The starting design is an antibody Fv that sits against a DUF2188 domain-containing protein from Micrococcales, with both chains meeting over a target loop and its neighboring strands. Every structure and outcome here is computed, and none comes from a binding experiment.

Target: MPNYNVYKRGDEWVGERDDATRVSVIASTQAEAYDATRGILARQGGGEISLHGRDGAIRDKNTIAPGNDPRNIKG

Starting design: VH: QVQLVQSGAEVKKPGSSVKVSCKASGYKTRSKNASWVRQAPGQGLEYLGYILIKRGTPNYNDKFKGRVTITADKSTSTAYMELSSLRSEDTAVYYCARTVKDSKNDYKLVWGQGTMVTVSS VL: DVVMTQSPLSLPVTLGQPASISCRSSQSLLSDLGFDELYWFQQRPGQSPRRLIYKATVRDSGVPDRFSGSGSGTDFTLKISRVEAEDVGVYYCMQIQHDPLTFGQGTKLEIK

Numbering is sequential along each chain. Binder residues are marked heavy or light, and all others belong to the target. Heavy Y47 and Y50 and light Y39 and L101 surround target D55, while heavy T99 and Y107 lie against I58. Salt bridges join heavy K32 to D18, heavy R55 to E16, light E37 to R59, light K55 to D60, and light D99 to K8 and R54.

What does light Y39->N/L101->D do, in CDR-L1 and CDR-L3? It is predicted to weaken binding greatly. The tyrosine hydrogen-bonds to D55 and touches R59, and the leucine covers R54 and D55. The mutant cannot be placed reliably, perhaps because it strips away this packing and brings an acid near D55.

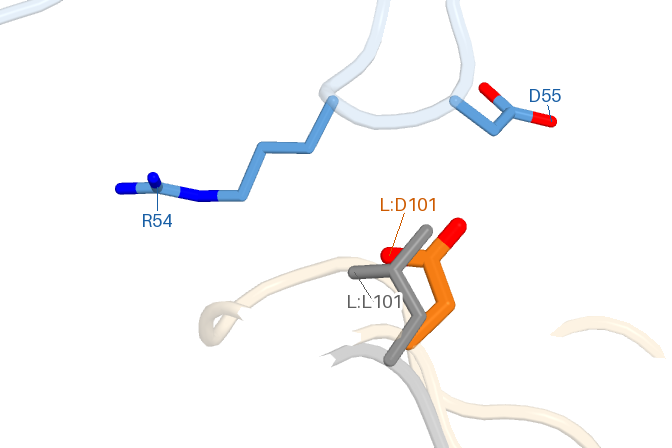
Light L101->D is laid onto the earlier pose, with the old side chain gray, the new one orange, and target R54 and D55 blue. Each close-up shows one of several predicted models, with close polar atoms joined by dashes; some don't hold up in repeat predictions, and the text doesn't count them.

How does heavy L52->M/T99->L fare, in CDR-H2 and CDR-H3? Predicted affinity falls. Originally, heavy L52 rests on Y7, and heavy T99 touches I58 and hydrogen-bonds to its backbone. The mutant's pose is uncertain, so neither mutation can be singled out.

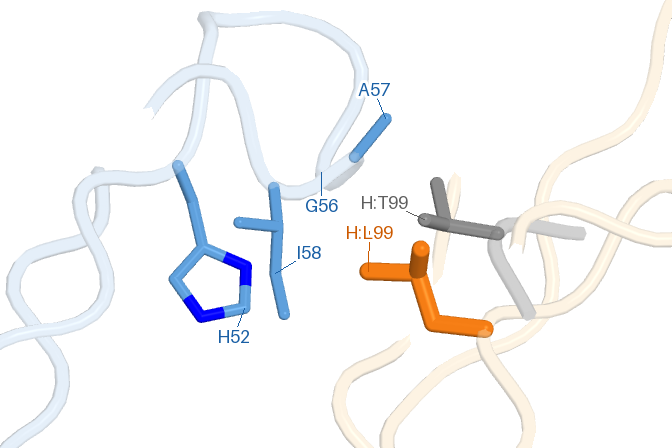
Heavy T99->L is shown with target H52, G56, A57 and I58.

What about heavy L52->M/light Q97->N, which includes a shorter amide in CDR-L3? This pair is predicted to strengthen binding. The flexible methionine keeps Y7 and also reaches H52, while light N97 retains a backbone hydrogen bond to R54. Nearby, heavy K54 gains bonds to the R17 and A20 backbones. The credit is shared, and both mutations carry forward.

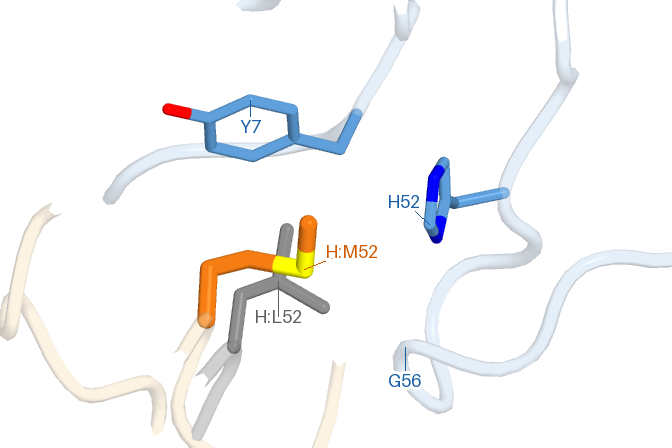
Heavy L52->M is shown with target Y7, H52 and G56.

What happens with heavy T99->I alone? Predicted affinity falls sharply, and no dependable pose emerges. Isoleucine is branched like threonine but lacks its hydroxyl, which suggests that polar contact with the I58 backbone matters.

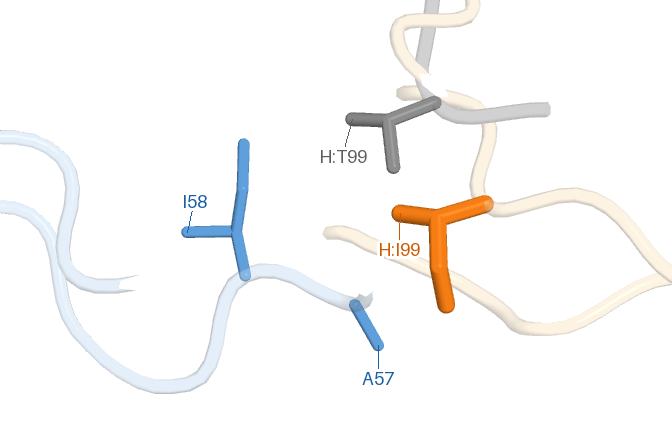
Heavy T99->I appears beside target A57 and I58.

Does heavy K32->Y/R55->G, removing positive charge from CDR-H1 and CDR-H2, help or hurt? The mutant is more likely to bind, by the model, and becomes the best design so far. Tyrosine trades the lysine's salt bridge with D18 for a hydrogen bond, and its broad ring packs against D18 and I58 as well as N5 and H52. Glycine gives up the arginine's bridge to E16 but removes a like charge near R9. Better packing, less repulsion or both could be responsible.

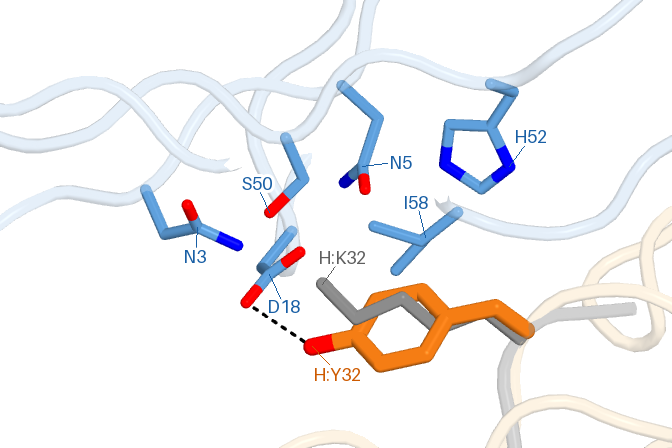
Heavy K32->Y appears among target N5, D18, H52 and I58.

What follows from heavy R30->K/light N97->D, in CDR-H1 and CDR-L3? Predicted affinity is about the same, and the pair is not kept. Lysine still touches D18 but loses the arginine's salt bridge and hydrogen bond there. Light D97 keeps the bond to R54, which uses the binder's backbone and so need not depend on the side chain.

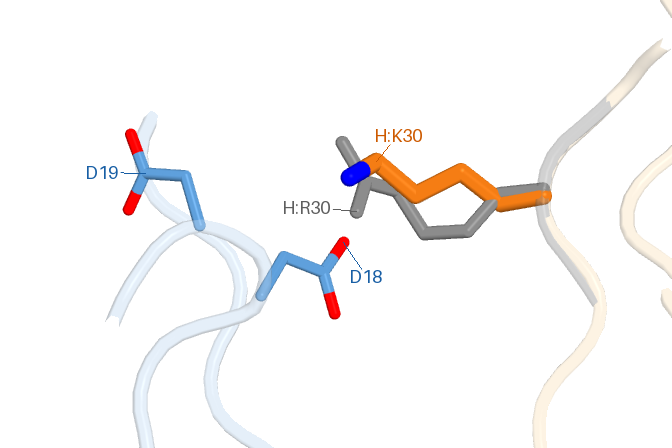
Heavy R30->K is shown near target D18 and D19.

How about heavy T99->Y/light Y39->L, adding a ring in one place and removing one in another? It is predicted to weaken binding. Heavy Y99 packs against A57 and I58 and still bonds to the I58 backbone, so a larger residue can fit. Light L39, however, only grazes D55 and loses both the hydrogen bond and the R59 contact. That is the likelier cause, though it is not isolated.

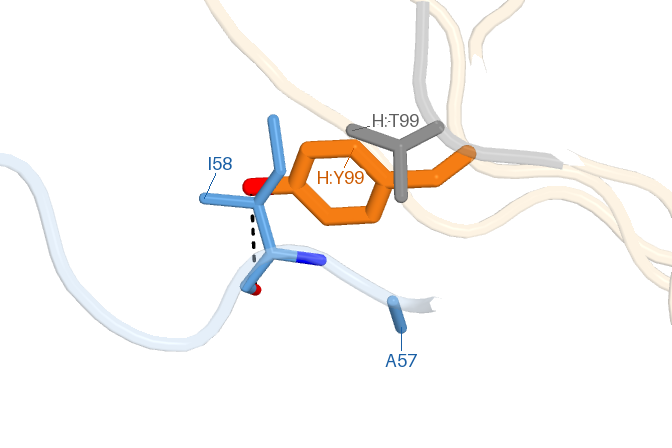
Heavy T99->Y is drawn with target A57 and I58.

What does light L33->T do in CDR-L1? Predicted binding hardly changes, and leucine stays. The smaller threonine touches the same helix residues, Q30 and A31, so this spot seems to tolerate either.

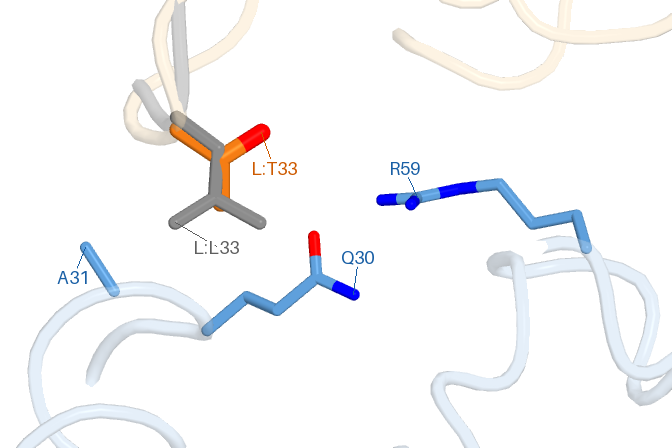
Light L33->T appears with target Q30, A31 and R59.

And a positive charge in CDR-L3, light L101->K? This mutant is much less likely to bind, by the model. Lysine keeps contact with R54 but leaves D55, and heavy T99 loses its bond to I58. A charge is probably costly in this packed site, especially beside an arginine.

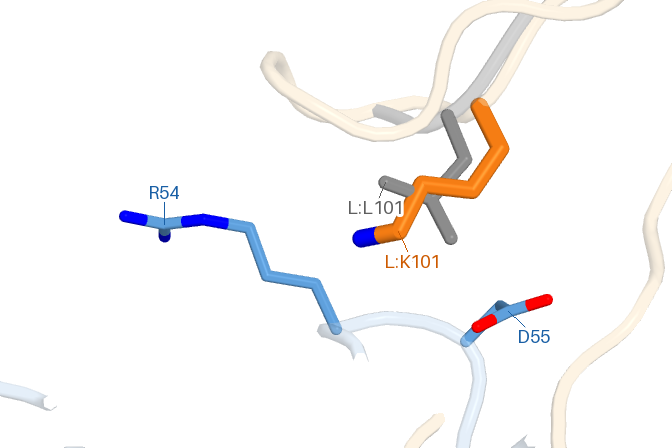
Light L101->K is shown beside target R54 and D55.

What if CDR-L2 loses a charge through light K55->Q? Predicted affinity falls steeply. Lysine lies along R59 and D60 and forms a salt bridge with D60, whereas neutral glutamine scarcely reaches either. That charge pair appears to be an important anchor.

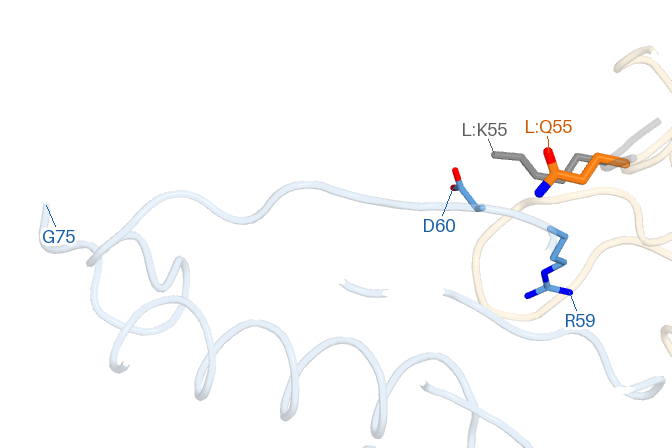
Light K55->Q is drawn with target R59 and D60.

How does light K55->R/D99->S compare with the best design so far? It is predicted to weaken binding greatly. Arginine preserves the D60 bridge but stops packing against R59, while serine in CDR-L3 abandons the aspartate's bridges to K8 and R54. Losing the acid is a plausible cause, although the arginine may contribute.

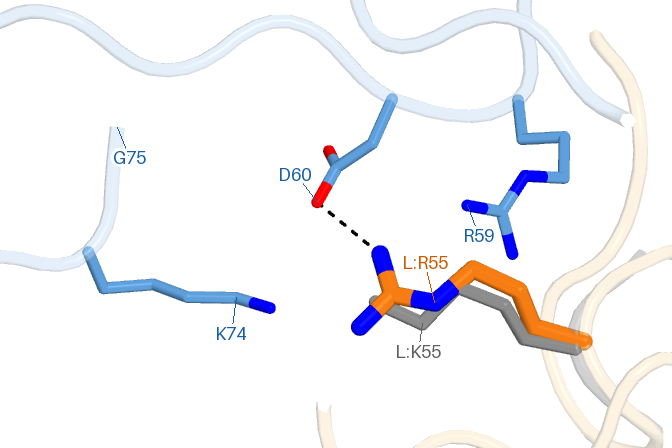
Light K55->R appears near target R59, D60, K74 and G75.

What comes of a hydrophobic swap in CDR-H1, heavy N33->I? Predicted affinity falls. Isoleucine keeps the asparagine's contact with G56 and adds H52, but heavy Y32 loses its own contact with H52. The new side chain may simply displace a useful neighbor.

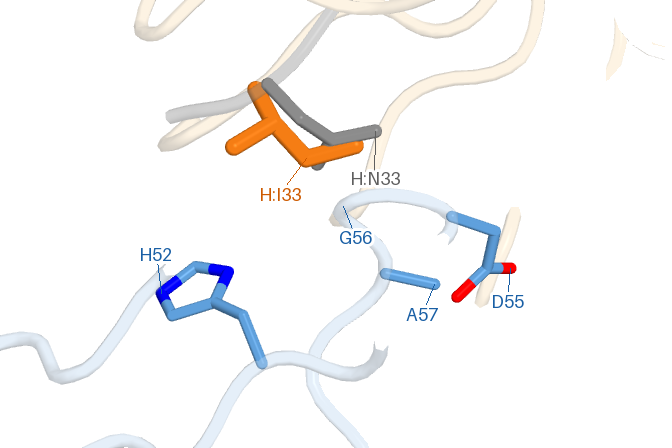
Heavy N33->I is shown with target H52, D55, G56 and A57.

What about heavy K28->G/R30->K in the same loop? Predicted affinity stays roughly level, and neither mutation is adopted. Heavy position 28 has no lasting contact with the target before or after. This time heavy K30 keeps the D18 salt bridge, apparently standing in for arginine.

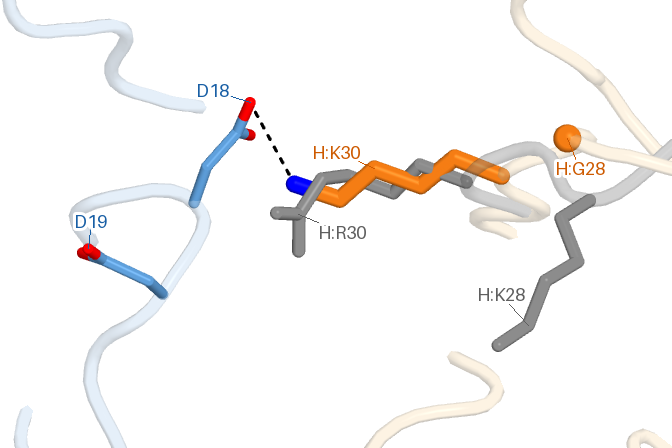
Heavy K28->G/R30->K is drawn with target D18 and D19.

How does a larger ring in CDR-H3, heavy Y107->W, fare? Predicted affinity rises, making this the best design so far. Tryptophan gives up the tyrosine's hydrogen bonds to N3 and S50 but covers D60 in addition to I58 and K61. Meanwhile heavy K101 bonds to S50, heavy N105 bonds to E48, and heavy R30 bridges to D19. Broader packing and these adjustments seem to outweigh the lost hydroxyl.

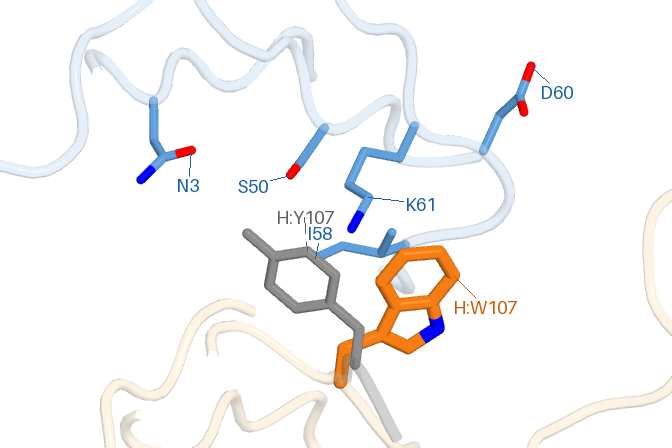
Heavy Y107->W appears among target N3, S50, I58, D60 and K61.

What do phenylalanines in CDR-H2 and CDR-H3 do, as heavy G55->F/W107->F? The mutant is less likely to bind, by the model. Heavy F55 reaches N5, Y7 and E16, where glycine makes no stable contact, but heavy F107 no longer covers D60, and heavy Y32 loses N5. The added packing apparently fails to repay these losses.

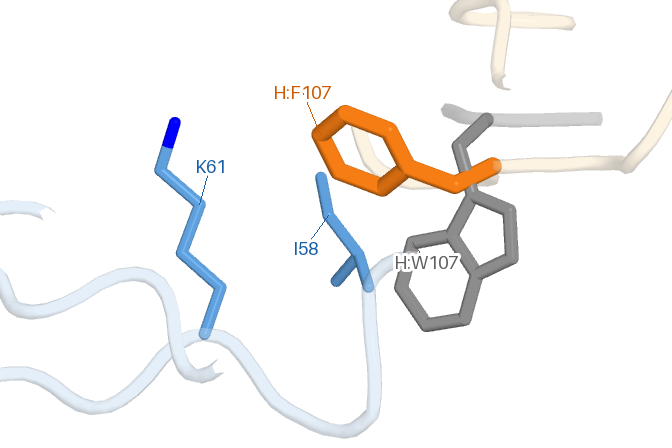
Heavy W107->F is shown with target I58 and K61, with the old binder laid onto the new pose.

And glutamines in CDR-H1 and CDR-H2, heavy Y32->Q/T57->Q? They are predicted to weaken binding. Heavy Q32 keeps H52 and I58 but lets go of N5 and D18, and heavy Q57 only brushes R9 and G10, where threonine packs. Heavy R30 also loses its salt bridges, so either mutation may loosen this side of the interface.

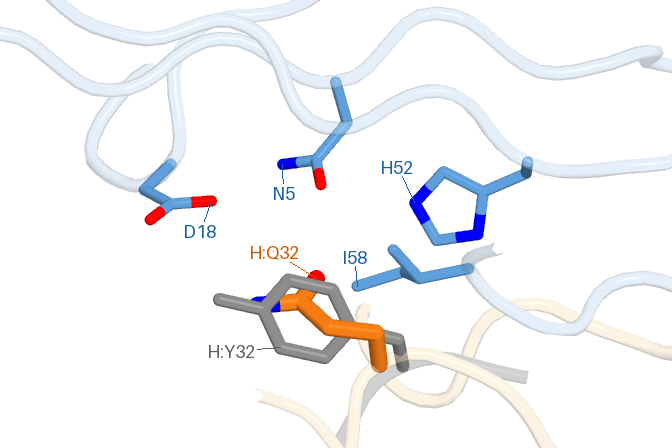
Heavy Y32->Q is drawn with target N5, D18, H52 and I58.

What is the effect of heavy S35->H/light Y39->W, in CDR-H1 and CDR-L1? Predicted affinity falls sharply. Both original residues hydrogen-bond to D55, the serine to its backbone. The model finds no convincing pose for the mutant, which suggests there is little room for this much bulk around D55.

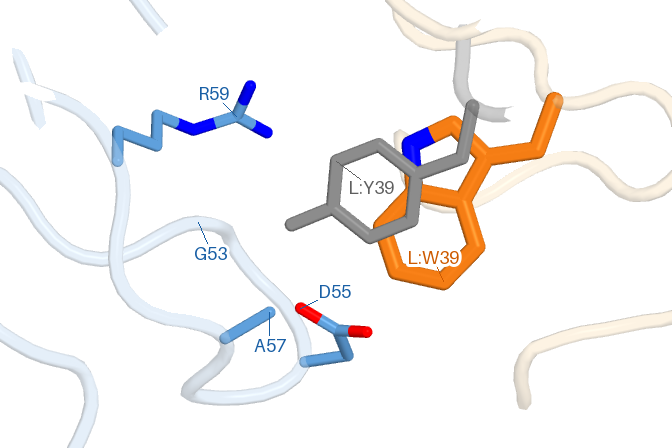
Light Y39->W appears with target G53, D55, A57 and R59.

What happens with heavy M52->L/light E37->D, restoring a leucine and shortening a CDR-L1 acid? The mutant is far less likely to bind, by the model. Leucine still touches Y7, and aspartate still bridges to R59, though without the glutamate's packing. Some heavy-chain polar contacts also disappear, but these modest changes do not fully explain so large a drop.

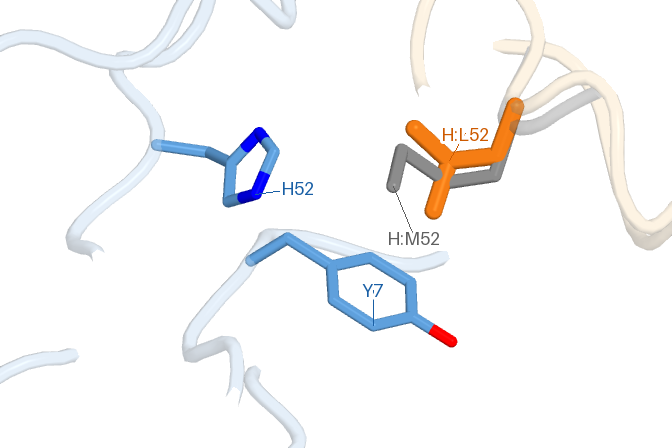
Heavy M52->L is shown beside target Y7 and H52.

The best design overall carries heavy K32->Y/L52->M/R55->G/Y107->W and light Q97->N. It is predicted to bind far more strongly than the starting design, with a confidently modelled interface.

Final design: VH: QVQLVQSGAEVKKPGSSVKVSCKASGYKTRSYNASWVRQAPGQGLEYLGYIMIKGGTPNYNDKFKGRVTITADKSTSTAYMELSSLRSEDTAVYYCARTVKDSKNDWKLVWGQGTMVTVSS VL: DVVMTQSPLSLPVTLGQPASISCRSSQSLLSDLGFDELYWFQQRPGQSPRRLIYKATVRDSGVPDRFSGSGSGTDFTLKISRVEAEDVGVYYCMQINHDPLTFGQGTKLEIK

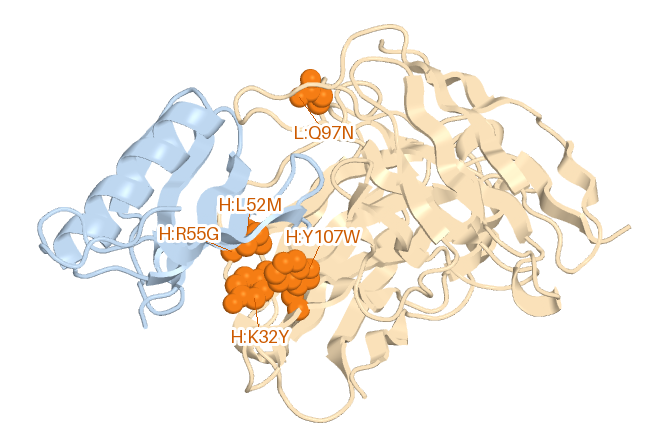
The final complex shows the target in pale blue and the binder in pale orange, with side chains that differ from the start as orange spheres.

The predictions favor a binder that fits closely around the target's R54 to I58 loop. That means a small hydrogen-bonding serine at heavy 35, tyrosine at light 39 and uncharged leucine at light 101 around D55, with threonine at heavy 99 meeting the I58 backbone. Beside this core they favor complementary charges: light K55 for D60 and, on the evidence of paired mutations, light E37 for R59 and light D99 for K8 and R54.

Broad aromatic packing is favored at heavy 107, where tryptophan spans I58, D60 and K61. Tyrosine at heavy 32, methionine at heavy 52, glycine at heavy 55 and asparagine at light 97 also belong to the preferred design, though each arrives with a partner. Heavy 28, heavy 30 and light 33 tolerate the replacements tried. The changes to avoid are new charge or extra bulk around D55, purely hydrophobic replacements at heavy 33 or 99, and removing or shortening the light chain's salt-bridging side chains.